# Mutating a nanobody against a heavy-metal-associated domain

The target is a heavy-metal-associated domain-containing protein from Balneolaceae.

Target sequence: MGSIEVYKTDVEDRVTAKSIVDTIRQSLPNCNPSFDLEDCDKVLRVESLNDEINESKIRNILQDYGYHMENLP

Starting nanobody: QVQLQESGGGLVEAGGSLRLSCLGSGLIFSEFLMGWFRQAPGKEREFVASITRDGADTNYADSVKGRFTISRDNAKNTVYLQMSSLKPEDTAVYYCAGLARSGTNVWGQGTQVTVSS

Structure prediction before any mutation:
């Protein structure tokens, strides 16, 4: 069963957002990430064709770039 | 009714090539993130490849990079998997899958690929 998760982030820069998206795609090839930087929460949206999104890996990727991520309810 | 149907599987010798097709019906194909998965006997289903809605971006499992190519033709409601340099380890049932932005998720019934050594 596929899934979609959305996260609040503090990423604001488009170049950095692209780098993070590329890193997530390389690390989690079954995931399709995208940022909505116009949103006040700087939302990262992640789509997966299979059941689970590895949130810990995504959080670690953002953390390696110096950014924070939290779940949106 | 949204459905996906794979075709093109079969028996092929190691080093050979095979092209899988996945036809969608009852859906607006361009709304779907599309991908291929495979499941070998006794193993968990694994990701093979994916392609974005407009075809601009693709992803591949490390095990198939450089050998497999995913593509799509939205006008024909079809996604493809071109497989080359096939190995016995590629033997599996191959499944096509789609995910709409709405969260609608569809899977095909699968097509068998058998690579003989």
């Amino acid at each position: 069963m596929g899934s979609i998760e959305v996260y609040k982030t503090d990423v604001e820069d488009r170049v950095t957002a692209k780098s993070i998206v590329d890193t997530i795609r390389q690390s989690l090839p079954n995931c399709n990430p995208s940022f909505d930087l116009e949103d006040c929460d700087k939302v990262l949206r992640v789509e997966s064709l299979n059941d689970e999104i590895n949130e810990s890996k995504i959080r670690n990727i953002l953390q390696d770039y110096g950014y924070h991520m939290e779940n949106l309810p | 009714q949204v459905q996906l149907q794979e075709s093109g599987g079969g028996l092929v010798e190691a080093g050979g090539s095979l092209r899988l097709s996945c036809l969608g019906s009852g859906l607006i194909f361009s709304e779907f993130l599309m991908g291929w998965f495979r499941q070998a006997p006794g193993k968990e289903r694994e990701f093979v490849a994916s392609i974005t809605r407009d075809g601009a971006d693709t992803n591949y499992a490390d095990s198939v990079k450089g050998r497999f190519t995913i593509s799509r033709d939205n006008a024909k409601n079809t996604v493809y998997l071109q497989m080359s340099s096939l190995k016995p380890e590629d033997t599996a049932v191959y499944y096509c899958a789609g995910l709409a932005r709405s969260g609608t998720n569809v899977w095909g019934q699968g097509t068998q690929v058998t690579v003989s050594s």

All structures and binding effects described here were computed by a prediction model, and none was measured in a laboratory.

1. The first mutant combined T52S and R53Q in the nanobody's CDR2 (numbering is sequential along each chain). It was predicted to diminish binding relative to the parent, the best design so far, and could not be placed reliably on the target. Binder Thr52 had only grazed target Arg25 and Asn32, but Arg53 had formed a salt bridge with target Glu47. Neutral glutamine cannot supply that charge pairing, which may have mattered more than the shortened Thr52.

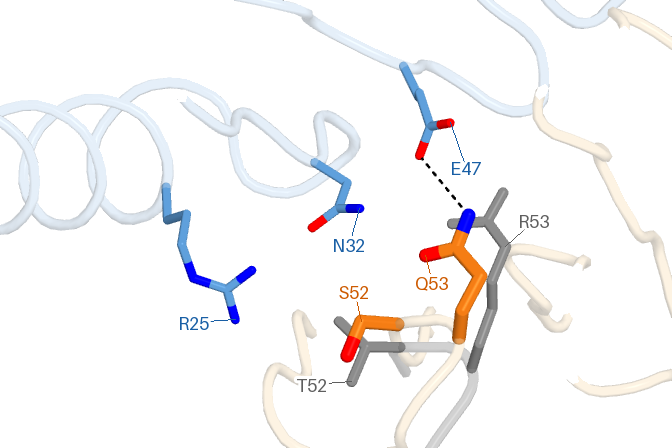
T52S and R53Q near target Arg25, Asn32 and Glu47, with old side chains gray, new ones orange and target residues blue. Only one of the repeated predictions is pictured each time, with dashes for its possible hydrogen bonds; the description keeps to bonds found in a majority of the models.

2. With L33N in CDR1 and G103N in CDR3, the modelled interface deteriorated sharply, and no dependable pose emerged. Binder Leu33 had rested against target Asn32 and Leu49, while Gly103 just brushed target Ile4. Polar asparagine is a poor partner for a leucine, although the side chain added at 103 could also have been responsible.

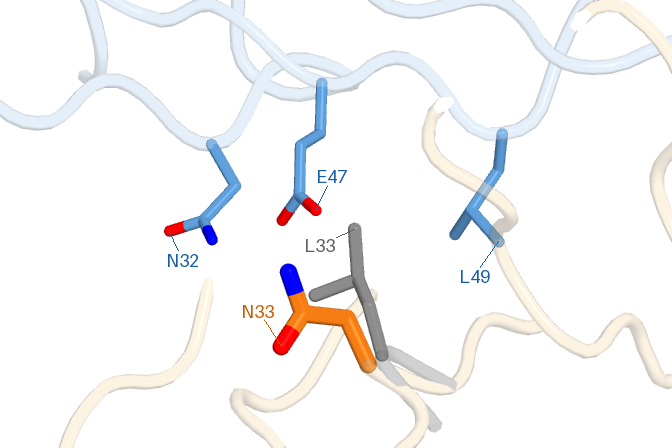
L33N overlaid on the parent's pose, with target Asn32, Glu47 and Leu49.

3. D57R in CDR2 and G98L in CDR3 were together predicted to diminish binding greatly, leaving the pose uncertain. Binder Asp57 had lain against Arg25 on a target helix, so arginine would bring like charges together. Gly98 had lightly touched target Leu49, where a leucine might not have had room.

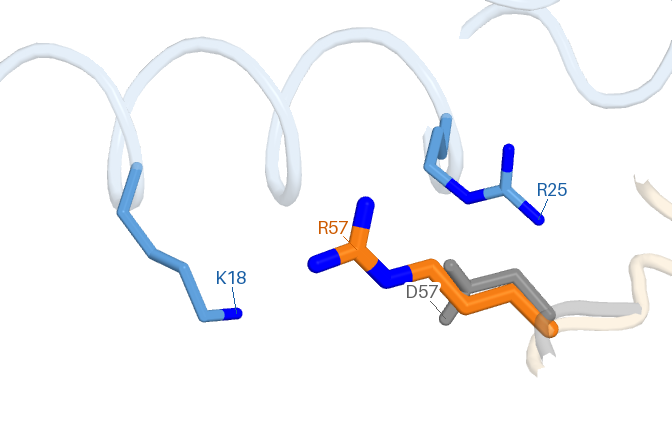
D57R overlaid on the parent's pose, with target Lys18 and Arg25.

4. G35S, alone in CDR1, made the modelled interface much worse. Binder Gly35 had made only a glancing contact with target Leu49, yet the serine mutant found no convincing pose. Glycine may have left space that Leu49 needed, or suited the nanobody's local fold.

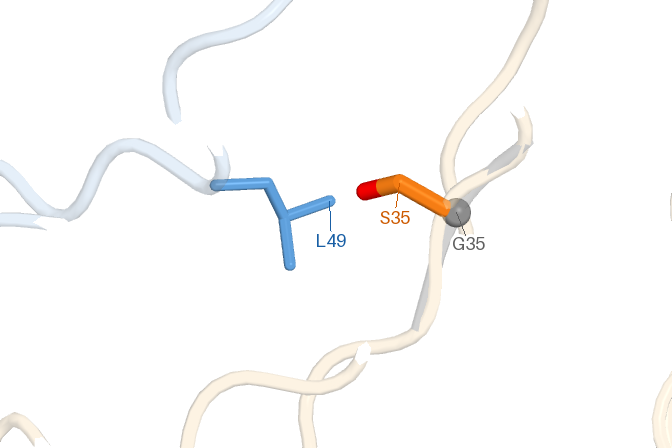
G35S overlaid on the parent's pose, with target Leu49.

5. Pairing D57Q with R101F in CDR3 was predicted to diminish binding severely, and the complex was poorly defined. Glutamine removed the binder's negative charge beside target Arg25. Binder Arg101 had hydrogen-bonded to target Arg45 through its backbone, which phenylalanine could in principle also do, so the lost charge at 57 was a plausible but unproven cause.

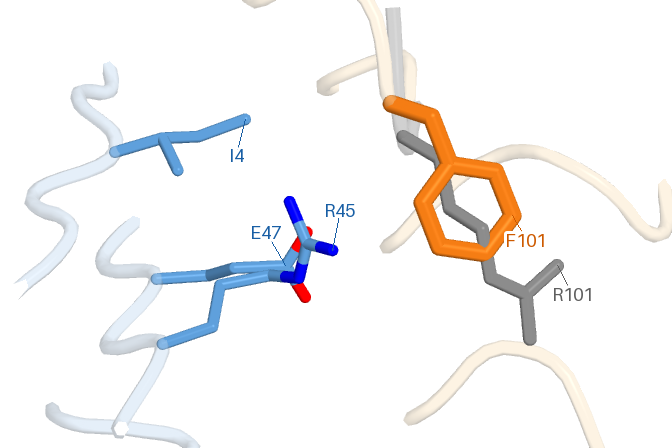
R101F with target Ile4, Arg45 and Glu47.

6. The modelled interface deteriorated greatly under R53P and R101H, with no trustworthy pose. Proline removed the binder's salt bridge to target Glu47 and would also constrain the CDR2 backbone. Arg53 had again been replaced in an unfavorable mutant, though histidine's share could not be separated.

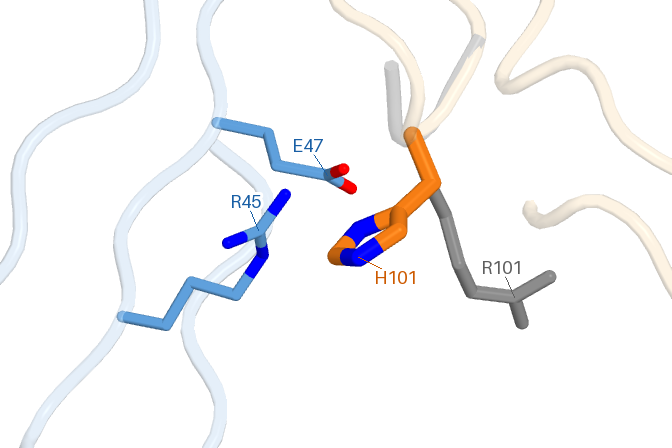
R101H overlaid on the parent's pose, with target Arg45 and Glu47.

7. L33N returned with G98P, and predicted binding fell steeply. The nanobody had no settled position on the target. Both mutations lay by target Leu49: asparagine took away a hydrophobic partner, and proline put a rigid ring in place of a flexible glycine at the base of CDR3.

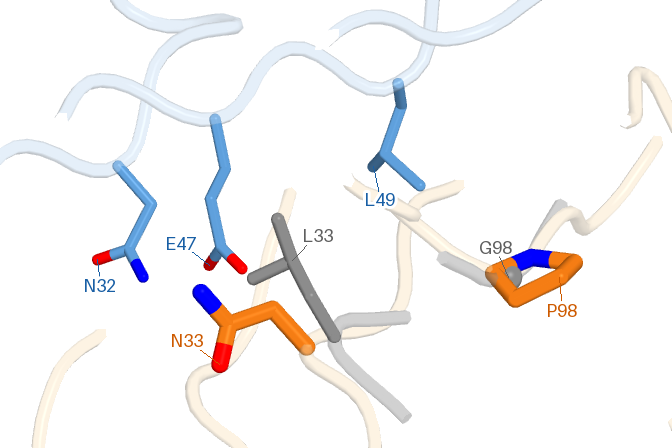
L33N and G98P overlaid on the parent's pose, with target Asn32, Glu47 and Leu49.

8. R101I left the modelled interface about as good as before. Binder Ile101 kept the backbone hydrogen bond to Arg45 on a target strand, suggesting that arginine's charge was dispensable here. The mutation was not carried forward.

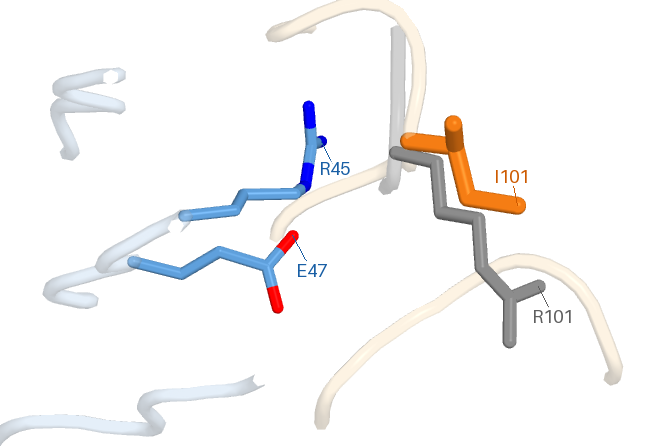
R101I with target Arg45 and Glu47.

9. N59Q in CDR2, together with L99F in CDR3, was predicted to diminish binding and gave no reliable pose. Binder Asn59 had contacted target Arg25 and Pro29 and hydrogen-bonded to the Pro29 backbone, while Leu99 had leaned on target Glu47. Both replacements were larger, and either might have disturbed the fit.

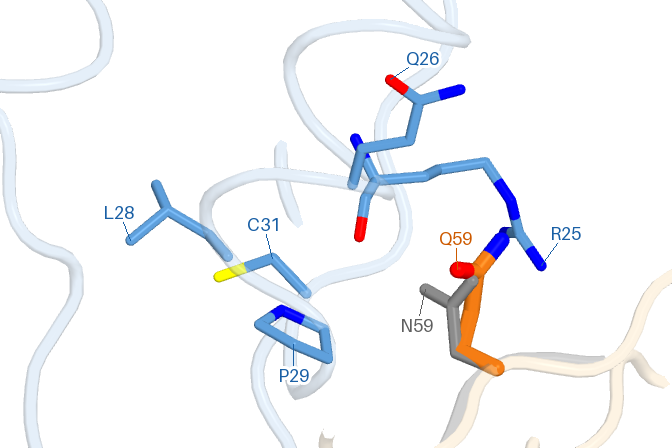
N59Q overlaid on the parent's pose, with target Arg25, Gln26 and Pro29.

10. L33F with L99V was predicted to boost binding, and this mutant became the parent. Binder Phe33 kept leucine's contacts with target Asn32 and Leu49 and extended them to Asn30 and Cys31. The smaller Val99 sat against target Ser48 and Leu49 instead of Glu47. Binder Ser50 gained a hydrogen bond to the target's Pro29 backbone as Asn59 lost its own, and binder Asn105 let go of target Gly2. The broad ring and compact valine may have complemented each other, but neither was tried alone.

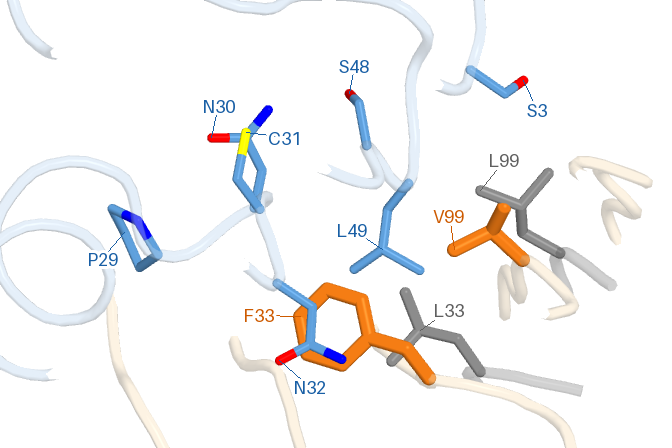
L33F and L99V with target Asn30, Cys31, Asn32, Ser48 and Leu49.

11. After S50E in CDR2, the modelled interface deteriorated badly and the pose became uncertain. The hydroxyl of binder Ser50 suited a hydrogen bond to the backbone of Pro29, in a target loop. Glutamate is longer, charged and unable to donate such a bond, so it was probably a poor fit this close to the target's main chain.

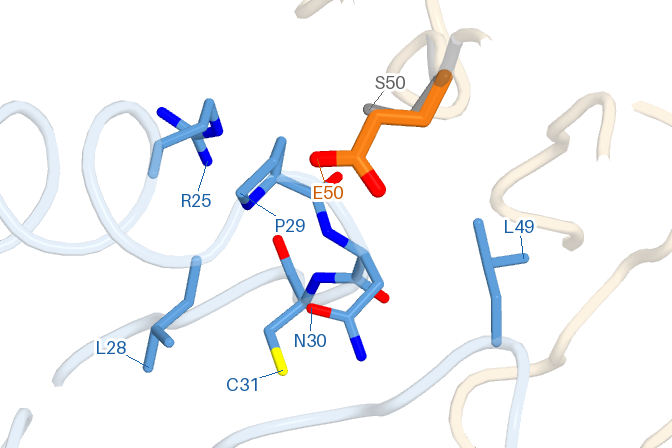
S50E overlaid on the parent's pose, with target Arg25, Pro29 and Asn30.

12. A large loss of binding was predicted for S50F with R101Y. Binder Tyr101 preserved the backbone bond to target Arg45. Phe50 gave up serine's hydrogen bond and covered the target from Pro29 to Asn32, while binder Phe33 lost Asn30 and Cys31 and picked up Glu47. Binder Asn59 regained its bond to the Pro29 backbone but no longer packed against that residue. The new ring at 50 appeared to compete with Phe33 for the same surface, so its added contacts came at a neighbor's expense.

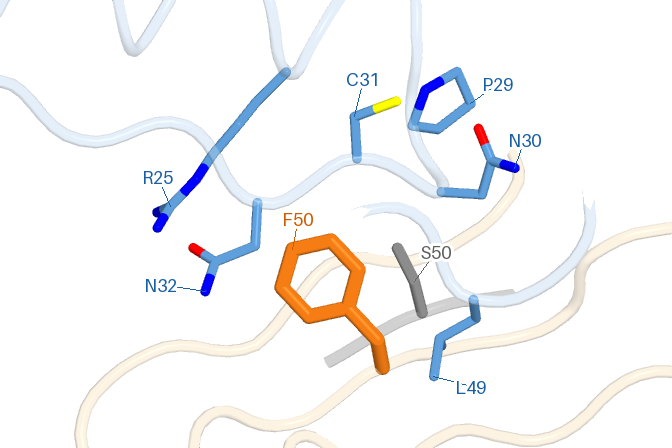
S50F with target Pro29, Asn30, Cys31 and Asn32.

13. F33N and V99F were predicted to diminish binding drastically, with no credible pose. Asparagine removed the binder ring that had spanned target Asn30 to Asn32 and Leu49, while phenylalanine added bulk beside target Ser48 and Leu49. Moving the aromatic group from 33 to 99 evidently did not replace its role.

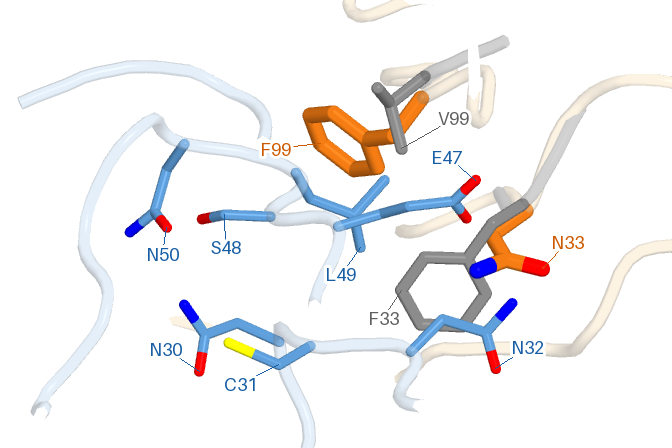
F33N and V99F overlaid on the parent's pose, with target Asn30, Asn32, Ser48 and Leu49.

14. The mutant carrying F33I and N59D had a far poorer modelled interface and no firm placement. Isoleucine is hydrophobic but lacks the flat reach of binder Phe33. In this parent, binder Asn59 hydrogen-bonded to the backbone of target Arg25, and aspartate lacks the amide that could donate that bond. Either loss might have explained the result.

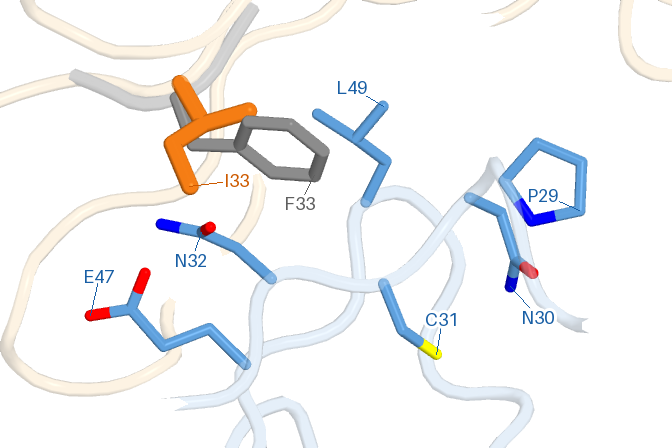
F33I overlaid on the parent's pose, with target Asn30, Cys31, Asn32 and Leu49.

15. Combining M34F in CDR1 with V99Y was predicted to diminish binding markedly, and the pose was unresolved. Binder Met34 had scarcely reached target Leu49 and usually points into a nanobody's core, so phenylalanine might have disturbed the fold. Tyrosine, like phenylalanine before it, may have been too bulky at 99, beside target Ser48 and Leu49.

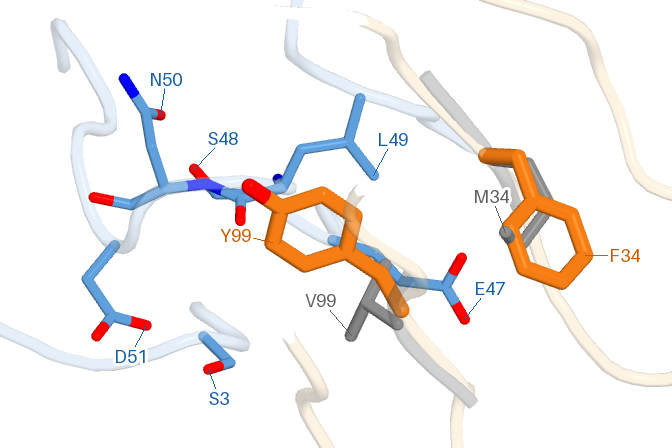
M34F and V99Y overlaid on the parent's pose, with target Glu47, Ser48 and Leu49.

16. N59Q and R101Y improved the modelled interface, and both were carried forward. Binder Gln59 still lay against target Arg25 and Pro29, though without the hydrogen bond to the Arg25 backbone. Tyr101 retained its backbone bond to target Arg45, and binder Val99 eased off target Ser48. These contacts did not explain the gain. Still, the result cast suspicion on the earlier partners of these mutations, L99F in mutant 9 and S50F in mutant 12.

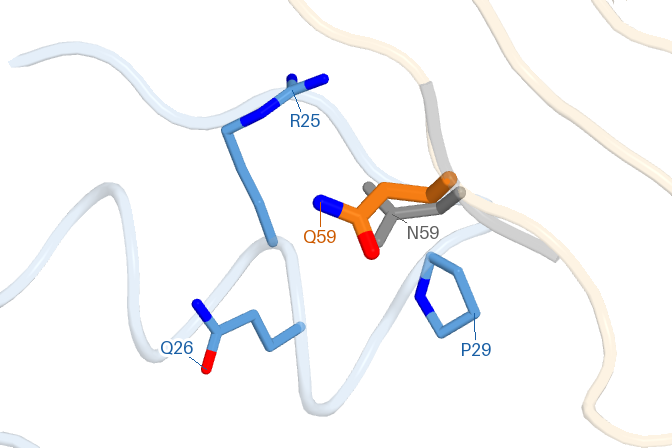
N59Q with target Arg25, Gln26 and Pro29.

17. A56G in CDR2 was predicted to boost binding and gave the next parent. Neither alanine nor glycine touched the target consistently, but the contacts around target Arg25 changed. Binder Phe33 now packed against it and Ser50 hydrogen-bonded to it, while Asp57 lost its packing contact but was paired with it through a salt bridge. Glycine's backbone freedom may have let CDR2 settle differently around this arginine.

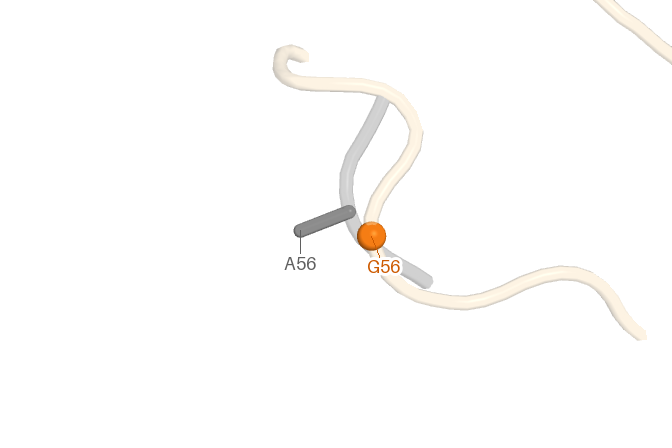
A56G, with no target residue close enough to be drawn.

18. F33L and V99L restored the starting residues at both positions, and the modelled interface deteriorated greatly. Binder Leu33 kept target Asn32 and Leu49 and added Glu47, but no longer reached Arg25, Asn30 or Cys31. Leu99 pressed on target Ile4 and Glu47, where valine had made only light contacts. Binder Ser50 lost its hydrogen bonds to Arg25 and Pro29, and binder Phe47 left Pro29. New contacts from binder Thr58, Gln59 and Tyr101 did not compensate, supporting the value of Phe33 and Val99 as a pair.

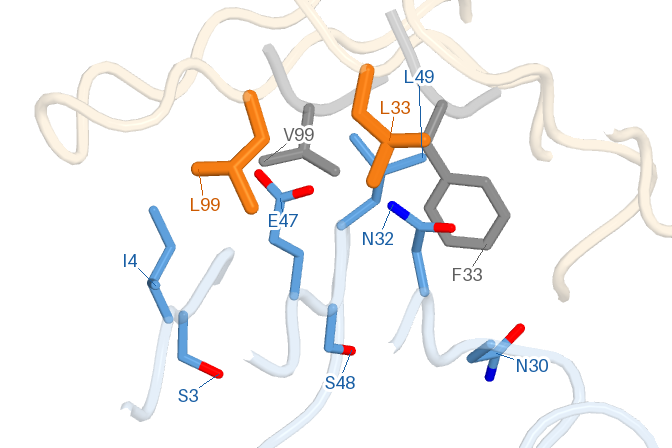
F33L and V99L with target Ile4, Asn32, Glu47 and Leu49.

The best design was mutant 17, carrying L33F, A56G, N59Q, L99V and R101Y. Its predicted interface was confident and far better than that of the starting nanobody.

Final nanobody: QVQLQESGGGLVEAGGSLRLSCLGSGLIFSEFFMGWFRQAPGKEREFVASITRDGGDTQYADSVKGRFTISRDNAKNTVYLQMSSLKPEDTAVYYCAGVAYSGTNVWGQGTQVTVSS

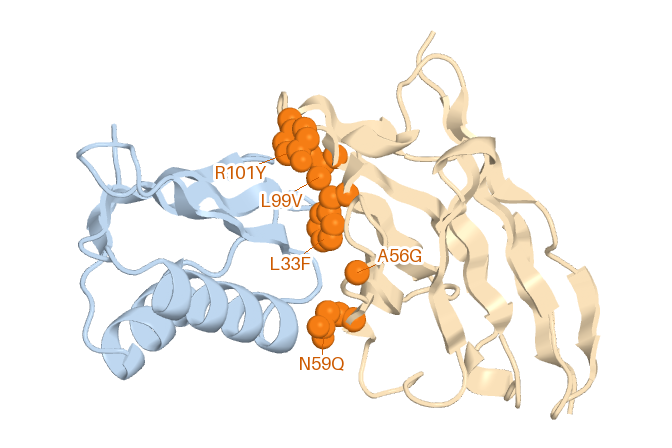
The final complex, with the target pale blue, the binder pale orange and side chains that differ from the start as orange spheres.

For this target, the predictions favored a broad aromatic ring at binder position 33, covering target Arg25, Asn30 to Asn32 and Leu49, paired with a compact valine at 99. Framework aromatics flanked it, with Phe47 on target Pro29 and Asn30, Phe37 on Leu49 and Asn50, and Trp107 on Asn50.

The favored polar contacts were salt bridges from binder Arg53 to target Glu47 and from binder Asp57 to target Arg25, plus a small hydroxyl at binder position 50 bonding to Arg25 and the Pro29 backbone. Binder Gln59 lay along target Arg25, Gln26 and Pro29, and Asn105 bonded to the target's Leu49 backbone. Glycine at 56 helped without direct contact. Position 101 held target Arg45 through its backbone and accepted arginine, isoleucine or tyrosine.

The predictions argued most directly against serine in place of binder Gly35 and glutamate at 50. On the weaker evidence of paired mutations, they also disfavored aromatic rings at 50 or 99, non-aromatic residues at 33, replacing Gly98, and removing the charge at 53 or 57.